The target is pyrimidine 5'-nucleotidase from Betaproteobacteria.

Target sequence: MRRLRRPAAESRARHQASRLWLIDLDNTLHDASFRIMAEINQRMTHYVAEHLGVDLAAASAVREQYWRRYGATLLGLVRHHGVDPEDFLAKTHPADHELPTMVSHRPGLAQKLRRLRGRRWLLTNAPRRYTLALLDRLGIRRSFDRLICIEDMQALGRLQPKPARWLWTHLIRQAALPASRLTLVDDSCDNLRAAHRMGLATARVWASPSFVARTRLQGRPAVIRRPGYVRHQVNSLASLARWA

Starting nanobody, numbered sequentially along the chain: DVQLVESGGGLVQPGGSLRLSCAASGFTFSDYAMGWFRQAPGKEREFIGAINKSGRFRYYAISERGRFTISRDNSKNTLYLQMNSLRPEDTAVYYCAARQPRGGRYNRPETYDYWGQGTLVTVSS

Every structure and effect described here is a computed prediction, not a measurement.

Is N52L+K53Q+G103A likely to make the binder stickier than the starting design, the first reference? Binder Asn52 hydrogen-bonds to target Asp84 and Glu86, while Lys53 and Gly103 only graze the target.

Result: No, likely far less sticky. No reliable bound arrangement emerges, perhaps partly because leucine cannot hydrogen-bond to the two acids.

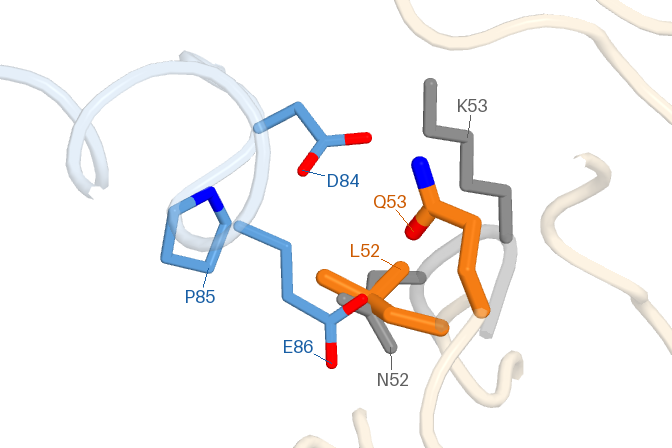
N52L and K53Q, with old side chains gray, new ones orange, and target Asp84, Pro85 and Glu86 blue. These views use one predicted model apiece and draw its polar contacts as dashes; some don't hold up in repeat predictions, and the text doesn't count them.

Would N52E+S54M+R58H be predicted to bind less well than the reference? Binder Asn52 and Ser54 both hydrogen-bond to target Glu86, and Arg58 has a backbone hydrogen bond with target Gln154.

Result: Yes, much weaker binding is predicted, with no clear placement. Glutamate may be repelled by the target's acids, and methionine lacks serine's hydroxyl.

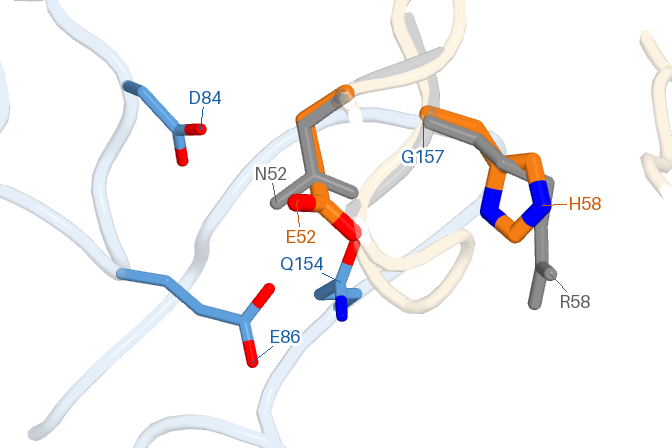
N52E and R58H with target Asp84, Glu86 and Gln154.

Does R56N+G104T+R105T strengthen the predicted hold? Binder Arg56 forms a salt bridge with target Glu86 and contacts Glu151 and Gln154. Binder Gly104 and Arg105 skim target His81 and Gly82.

Result: No, predicted binding gets far weaker, and the binder's position becomes uncertain. Losing a positive charge beside two glutamates plausibly contributes.

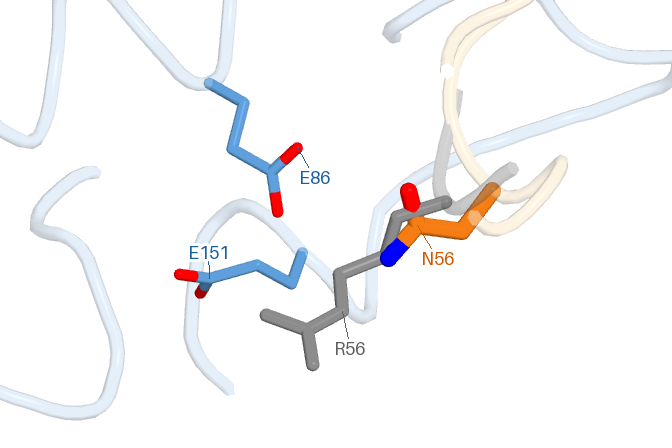
R56N with target Glu86 and Glu151.

Would S54D+P101A+R105K be expected to bind more weakly or more strongly? Binder Ser54 hydrogen-bonds to target Glu86, whereas Pro101 and Arg105 hardly reach the target.

Result: Much more weakly, most likely. No dependable complex forms, possibly because aspartate puts a negative charge against target Glu86.

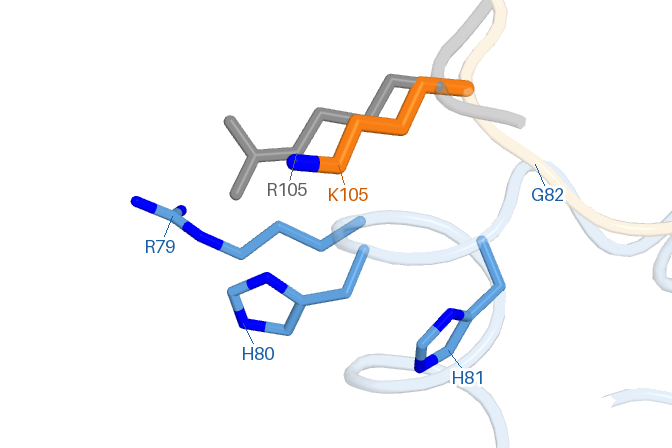
R105K with target Arg79, His80, His81 and Gly82.

Could F57N+R58Y+R105T give a tighter modelled hold? Binder Phe57 rests against target Pro85, Glu86, Glu151, Gln154 and Leu159. Binder Arg58 bonds with target Gln154, and Arg105 only brushes the target.

Result: No, a far looser hold is predicted, without a settled placement. Small, polar asparagine probably cannot replace the ring's broad packing.

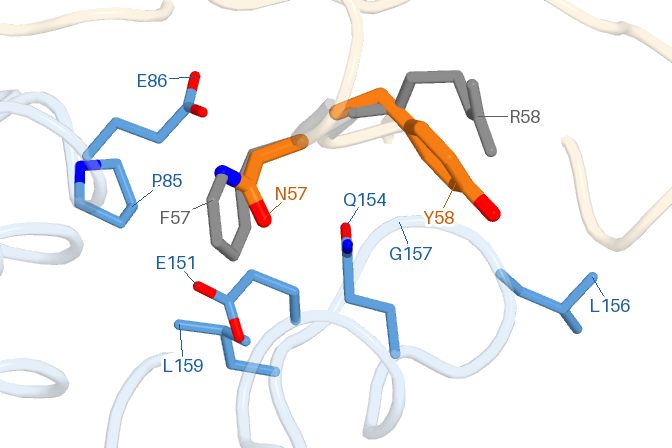
F57N and R58Y with target Pro85, Glu151, Gln154 and Leu159.

What is the expected binding outcome of N52Q+S54N+R56Y? All three original binder residues engage target Glu86, through hydrogen bonds or a salt bridge.

Result: Likely greatly impaired relative to the reference, with no trustworthy arrangement. The replacements can still hydrogen-bond, so their geometry or the lost charge may be responsible.

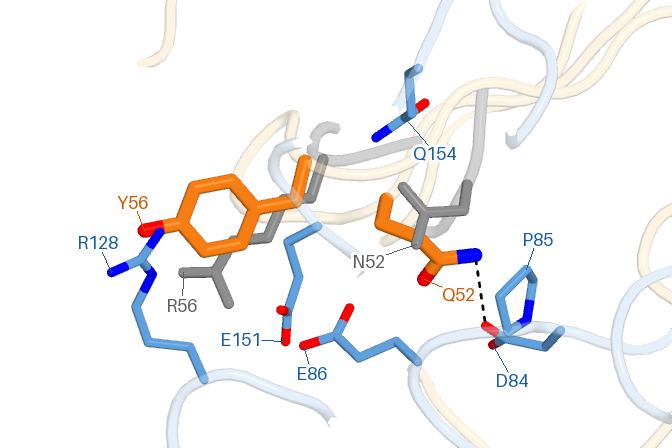
R56Y and N52Q with target Asp84, Glu86 and Glu151.

Is R56K+R58T+Y106L likely to make the binder stickier? Binder Arg56 pairs with target Glu86, Arg58 bonds with target Gln154, and Tyr106 brushes target Gly82.

Result: Yes, likely stickier, and this variant becomes the reference. Lys56 keeps the salt bridge and its backbone bond with target Gln154, Thr58 gives up its bond, and Leu106 packs against target Gly82. Binder Arg65 also no longer lies near target Arg158. Closer packing and less repulsion may explain the gain.

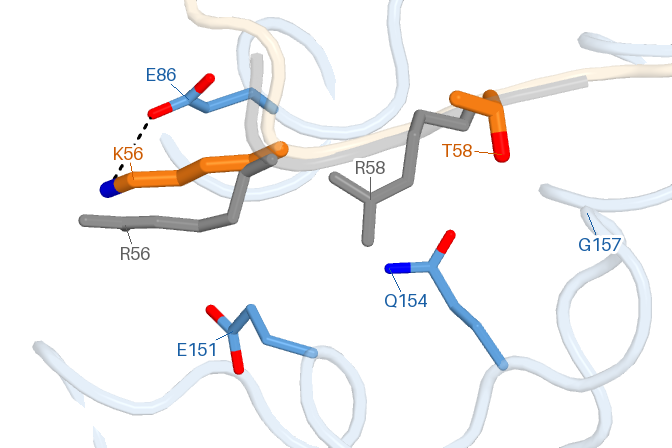
R56K and R58T with target Glu86, Glu151 and Gln154.

Would T58L+R99V+R105Y be expected to bind less well than this reference? Binder Thr58 and Arg99 make only glancing contact, while Arg105 now packs against and hydrogen-bonds to target His80.

Result: Yes, far weaker binding is expected, and the complex is poorly defined. No single mutation can be blamed, though a rigid ring may fit badly at binder position 105.

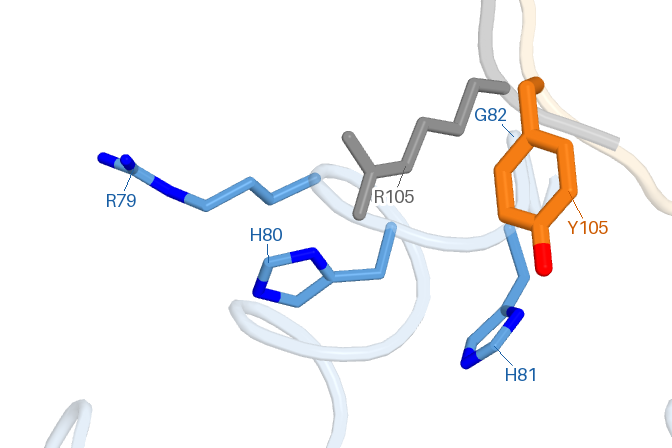
R105Y with target Arg79, His80 and His81.

Does Y59W+R102I+R105Y strengthen the predicted hold? Binder Tyr59 leans on target Val78, Arg102 grazes target His81 and Gly82, and Arg105 bonds to target His80.

Result: No, predicted binding gets much weaker, with no convincing placement. Tryptophan may be too bulky, but R105Y, shared with the previous variant, is also suspect.

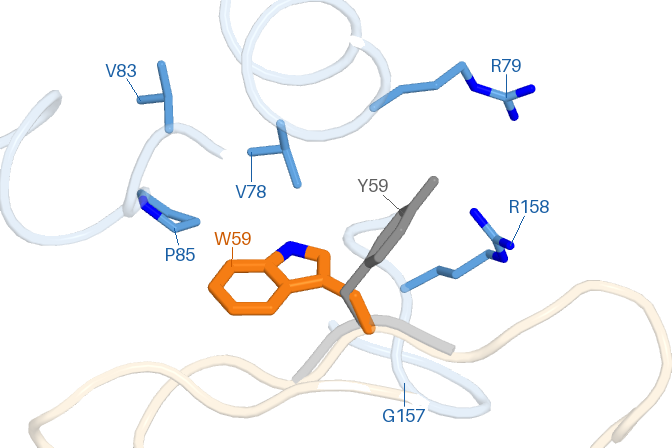
Y59W with target Val78, Pro85 and Gly157.

Would F57P+R102Y+G104Y be expected to bind more weakly or more strongly? Binder Phe57 packs broadly, Arg102 hardly touches, and Gly104 bonds backbone to backbone with target His81 and Gly82.

Result: Far more weakly, most likely, and the binder finds no definite seat. Proline removes the aromatic surface, while tyrosine may block the close approach that glycine allows.

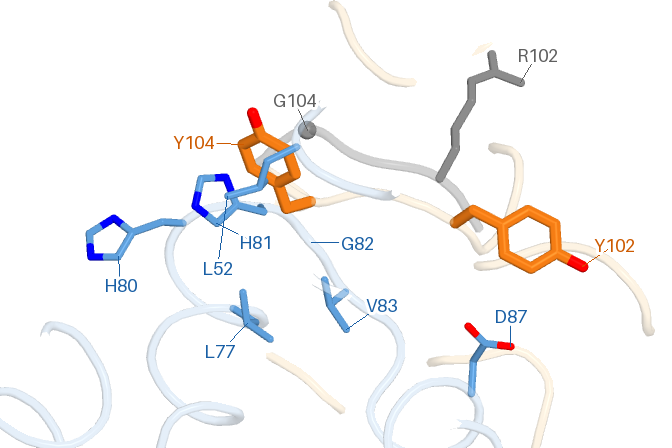
G104Y and R102Y with target His81, Gly82 and Asp87.

Could N52S+G103P+R105S give a tighter modelled hold? Binder Asn52 bonds to target Asp84 and Glu86, Gly103 skims target His81, and Arg105 bonds to target His80.

Result: Yes, a much tighter hold is predicted, making this the reference. Ser52 bonds to target Glu86, Pro103 packs against target Tyr47, Glu50 and His51, and Ser105 bonds to the backbone of target His81. Binder Ser54 adds a backbone bond with target Glu86, while Lys56 and Phe57 gain packing against target Glu151 and Leu89, respectively. Proline may stiffen the loop and the small serines may allow closer seating, but their contributions cannot be separated.

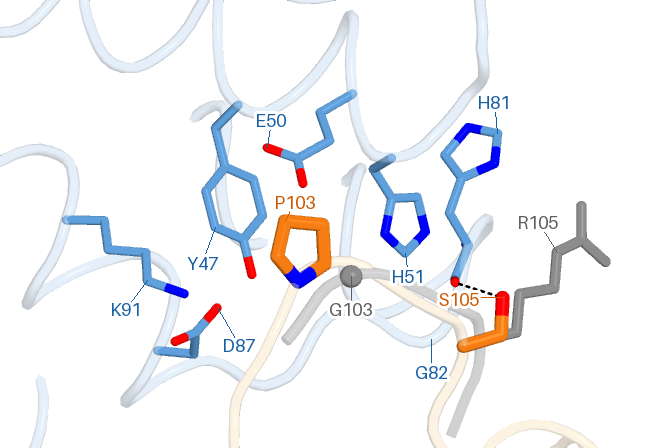
R105S and G103P with target Tyr47, Glu50, His51 and His81.

What is the expected binding outcome of Y59H+R102K+L106K? Binder Tyr59 contacts target Val78, and Arg102 brushes target Tyr47, Asp87 and Lys91. Binder Leu106 bonds backbone to backbone with target Gly82 and packs against Val83 and Asp84.

Result: Likely greatly impaired relative to the reference. His59 and Lys106 scarcely reach the target, and Lys102 has no stable contact. Binder Pro103 loses target Tyr47 and Glu50, and Gly104 loses its bond with target His51. Poorer nonpolar packing may unseat the loop.

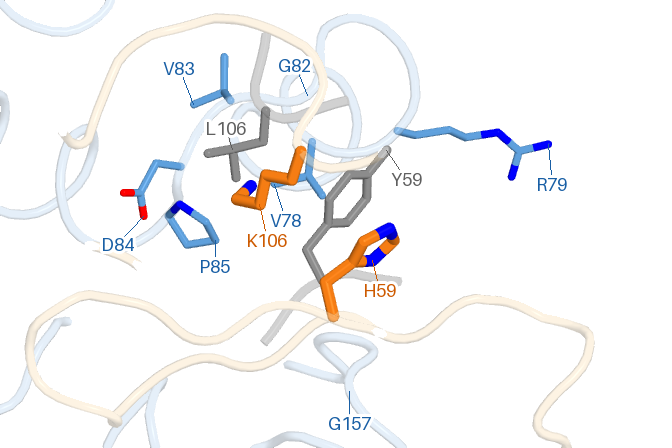
L106K and Y59H with target Val78, Gly82, Val83 and Asp84.

Is R99N+G104N+L106V likely to make the binder stickier? Binder Arg99 has no steady partner, Gly104 has a backbone bond with target His51, and Leu106 lies against target Val83 and Asp84.

Result: No, likely far less sticky. Asn99 stays unengaged, Asn104 loses the bond, and Val106 keeps only the backbone link to target Gly82. These losses seem to outweigh new packing by binder Lys53 and Phe57.

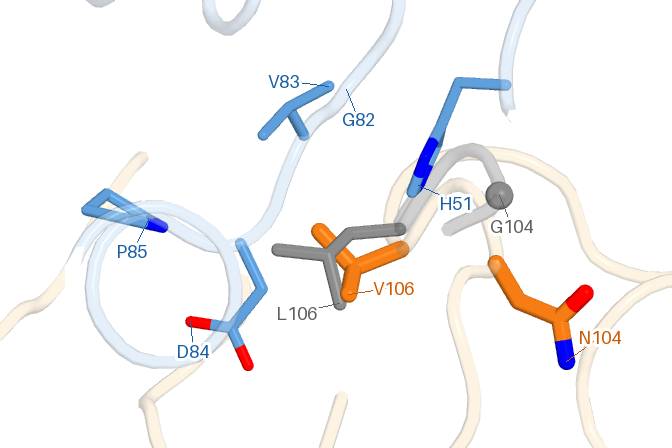
L106V and G104N with target His51, Gly82 and Val83.

Would S52G+R102E+L106I be predicted to bind less well? Binder Ser52 bonds to target Glu86, Arg102 makes faint contact, and Leu106 covers target Val83 and Asp84.

Result: Yes, weaker binding is predicted. Gly52 loses the hydrogen bond, Glu102 stays marginal, and Ile106 holds target Gly82 and Asp84 but not Val83. New contacts, including a salt bridge from binder Arg99 to target Asp84, may partly compensate.

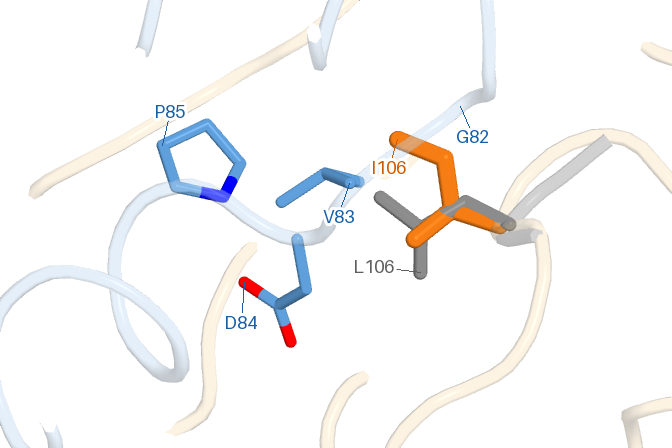
L106I with target Gly82, Val83 and Asp84.

Does F57A+P101K+G104S strengthen the predicted hold? Binder Phe57 sits among target residues including Pro85, Leu89 and Leu159. Binder Pro101 contacts target Asp87, and Gly104 bonds with target His51.

Result: No, predicted binding gets far weaker, leaving no reliable complex. Alanine probably leaves a gap where the ring sits, although the other mutations may contribute.

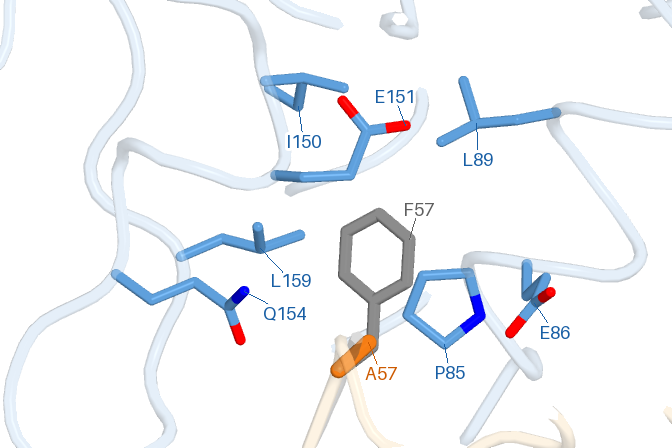
F57A with target Pro85, Leu89 and Leu159.

Would K53W+S54T+P103I be expected to bind more weakly or more strongly? Binder Lys53 grazes target Glu86, Ser54 bonds to it through side chain and backbone, and Pro103 meets target Tyr47, Glu50 and His51.

Result: Much more weakly, most likely. Trp53 packs against target Glu86 and Asp87, Thr54 keeps the side-chain bond but not the backbone one, and Ile103 retains proline's partners. The contacts hardly explain so large a drop, which might reflect lost rigidity.

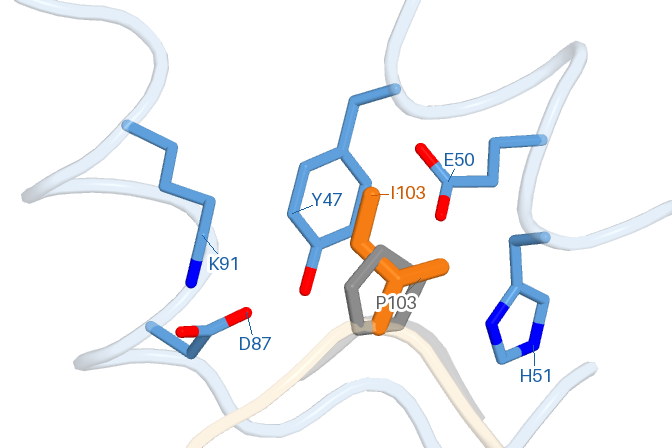
P103I with target Tyr47, Glu50 and His51.

Could K53Q+Q100R+P103L give a tighter modelled hold? Binder Lys53 and Gln100 make little or no contact, while Pro103 rests on target Tyr47, Glu50 and His51.

Result: No, a far looser hold is predicted. Gln53 and Arg100 add little, Leu103 keeps proline's partners, and binder Pro101 loses target Asp87. Again, proline may shape the loop in a way other nonpolar residues cannot.

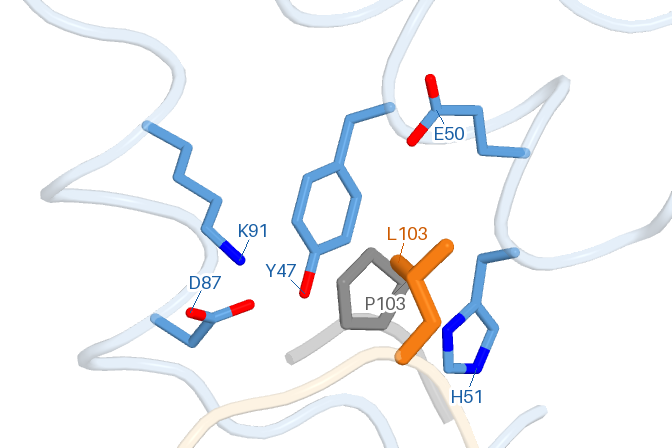
P103L with target Tyr47, Glu50, His51 and Asp87.

The best design carries R56K+R58T+Y106L and N52S+G103P+R105S. It is predicted to bind far better than the start, with moderate confidence in its interface.

Final sequence: DVQLVESGGGLVQPGGSLRLSCAASGFTFSDYAMGWFRQAPGKEREFIGAISKSGKFTYYAISERGRFTISRDNSKNTLYLQMNSLRPEDTAVYYCAARQPRPGSLNRPETYDYWGQGTLVTVSS

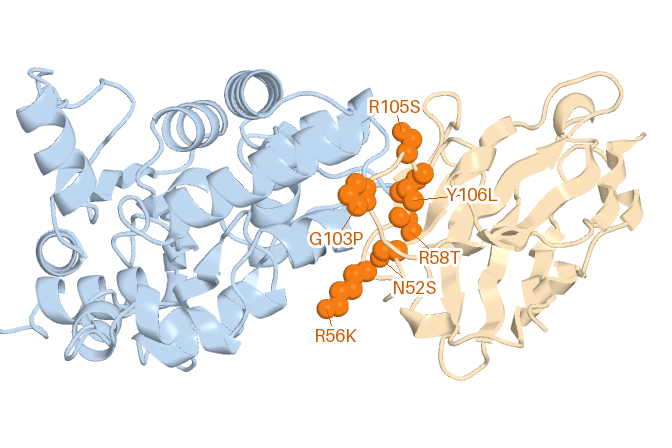
The final complex, with the target pale blue, the binder pale orange and the mutated side chains as orange spheres.

The predictions favor a binder that grips this target with two loops, although mutations always come in groups, so each preference is an inference. In CDR2, they favor small hydrogen-bond donors, Ser52 and Ser54, facing target Glu86, a positive side chain at 56 near target Glu151, and aromatic Phe57 against target Pro85, Leu89 and Leu159. Binder Tyr59 and framework Tyr60 extend the packing to target Val78 and Leu156.

In CDR3, they favor Pro101 against target Asp87, rigid Pro103 against the target helix bearing Tyr47 and His51, and glycine at 104. Small, polar Ser105 suits the backbone of target His81, and nonpolar Leu106 suits target Gly82 through Asp84.

They disfavor acidic or larger residues at binder positions 52 and 54, losing the charge at 56 or the aromatic ring at 57, replacing Tyr59 or Pro103, adding a side chain at 104, and shorter, β-branched or charged substitutes for Leu106.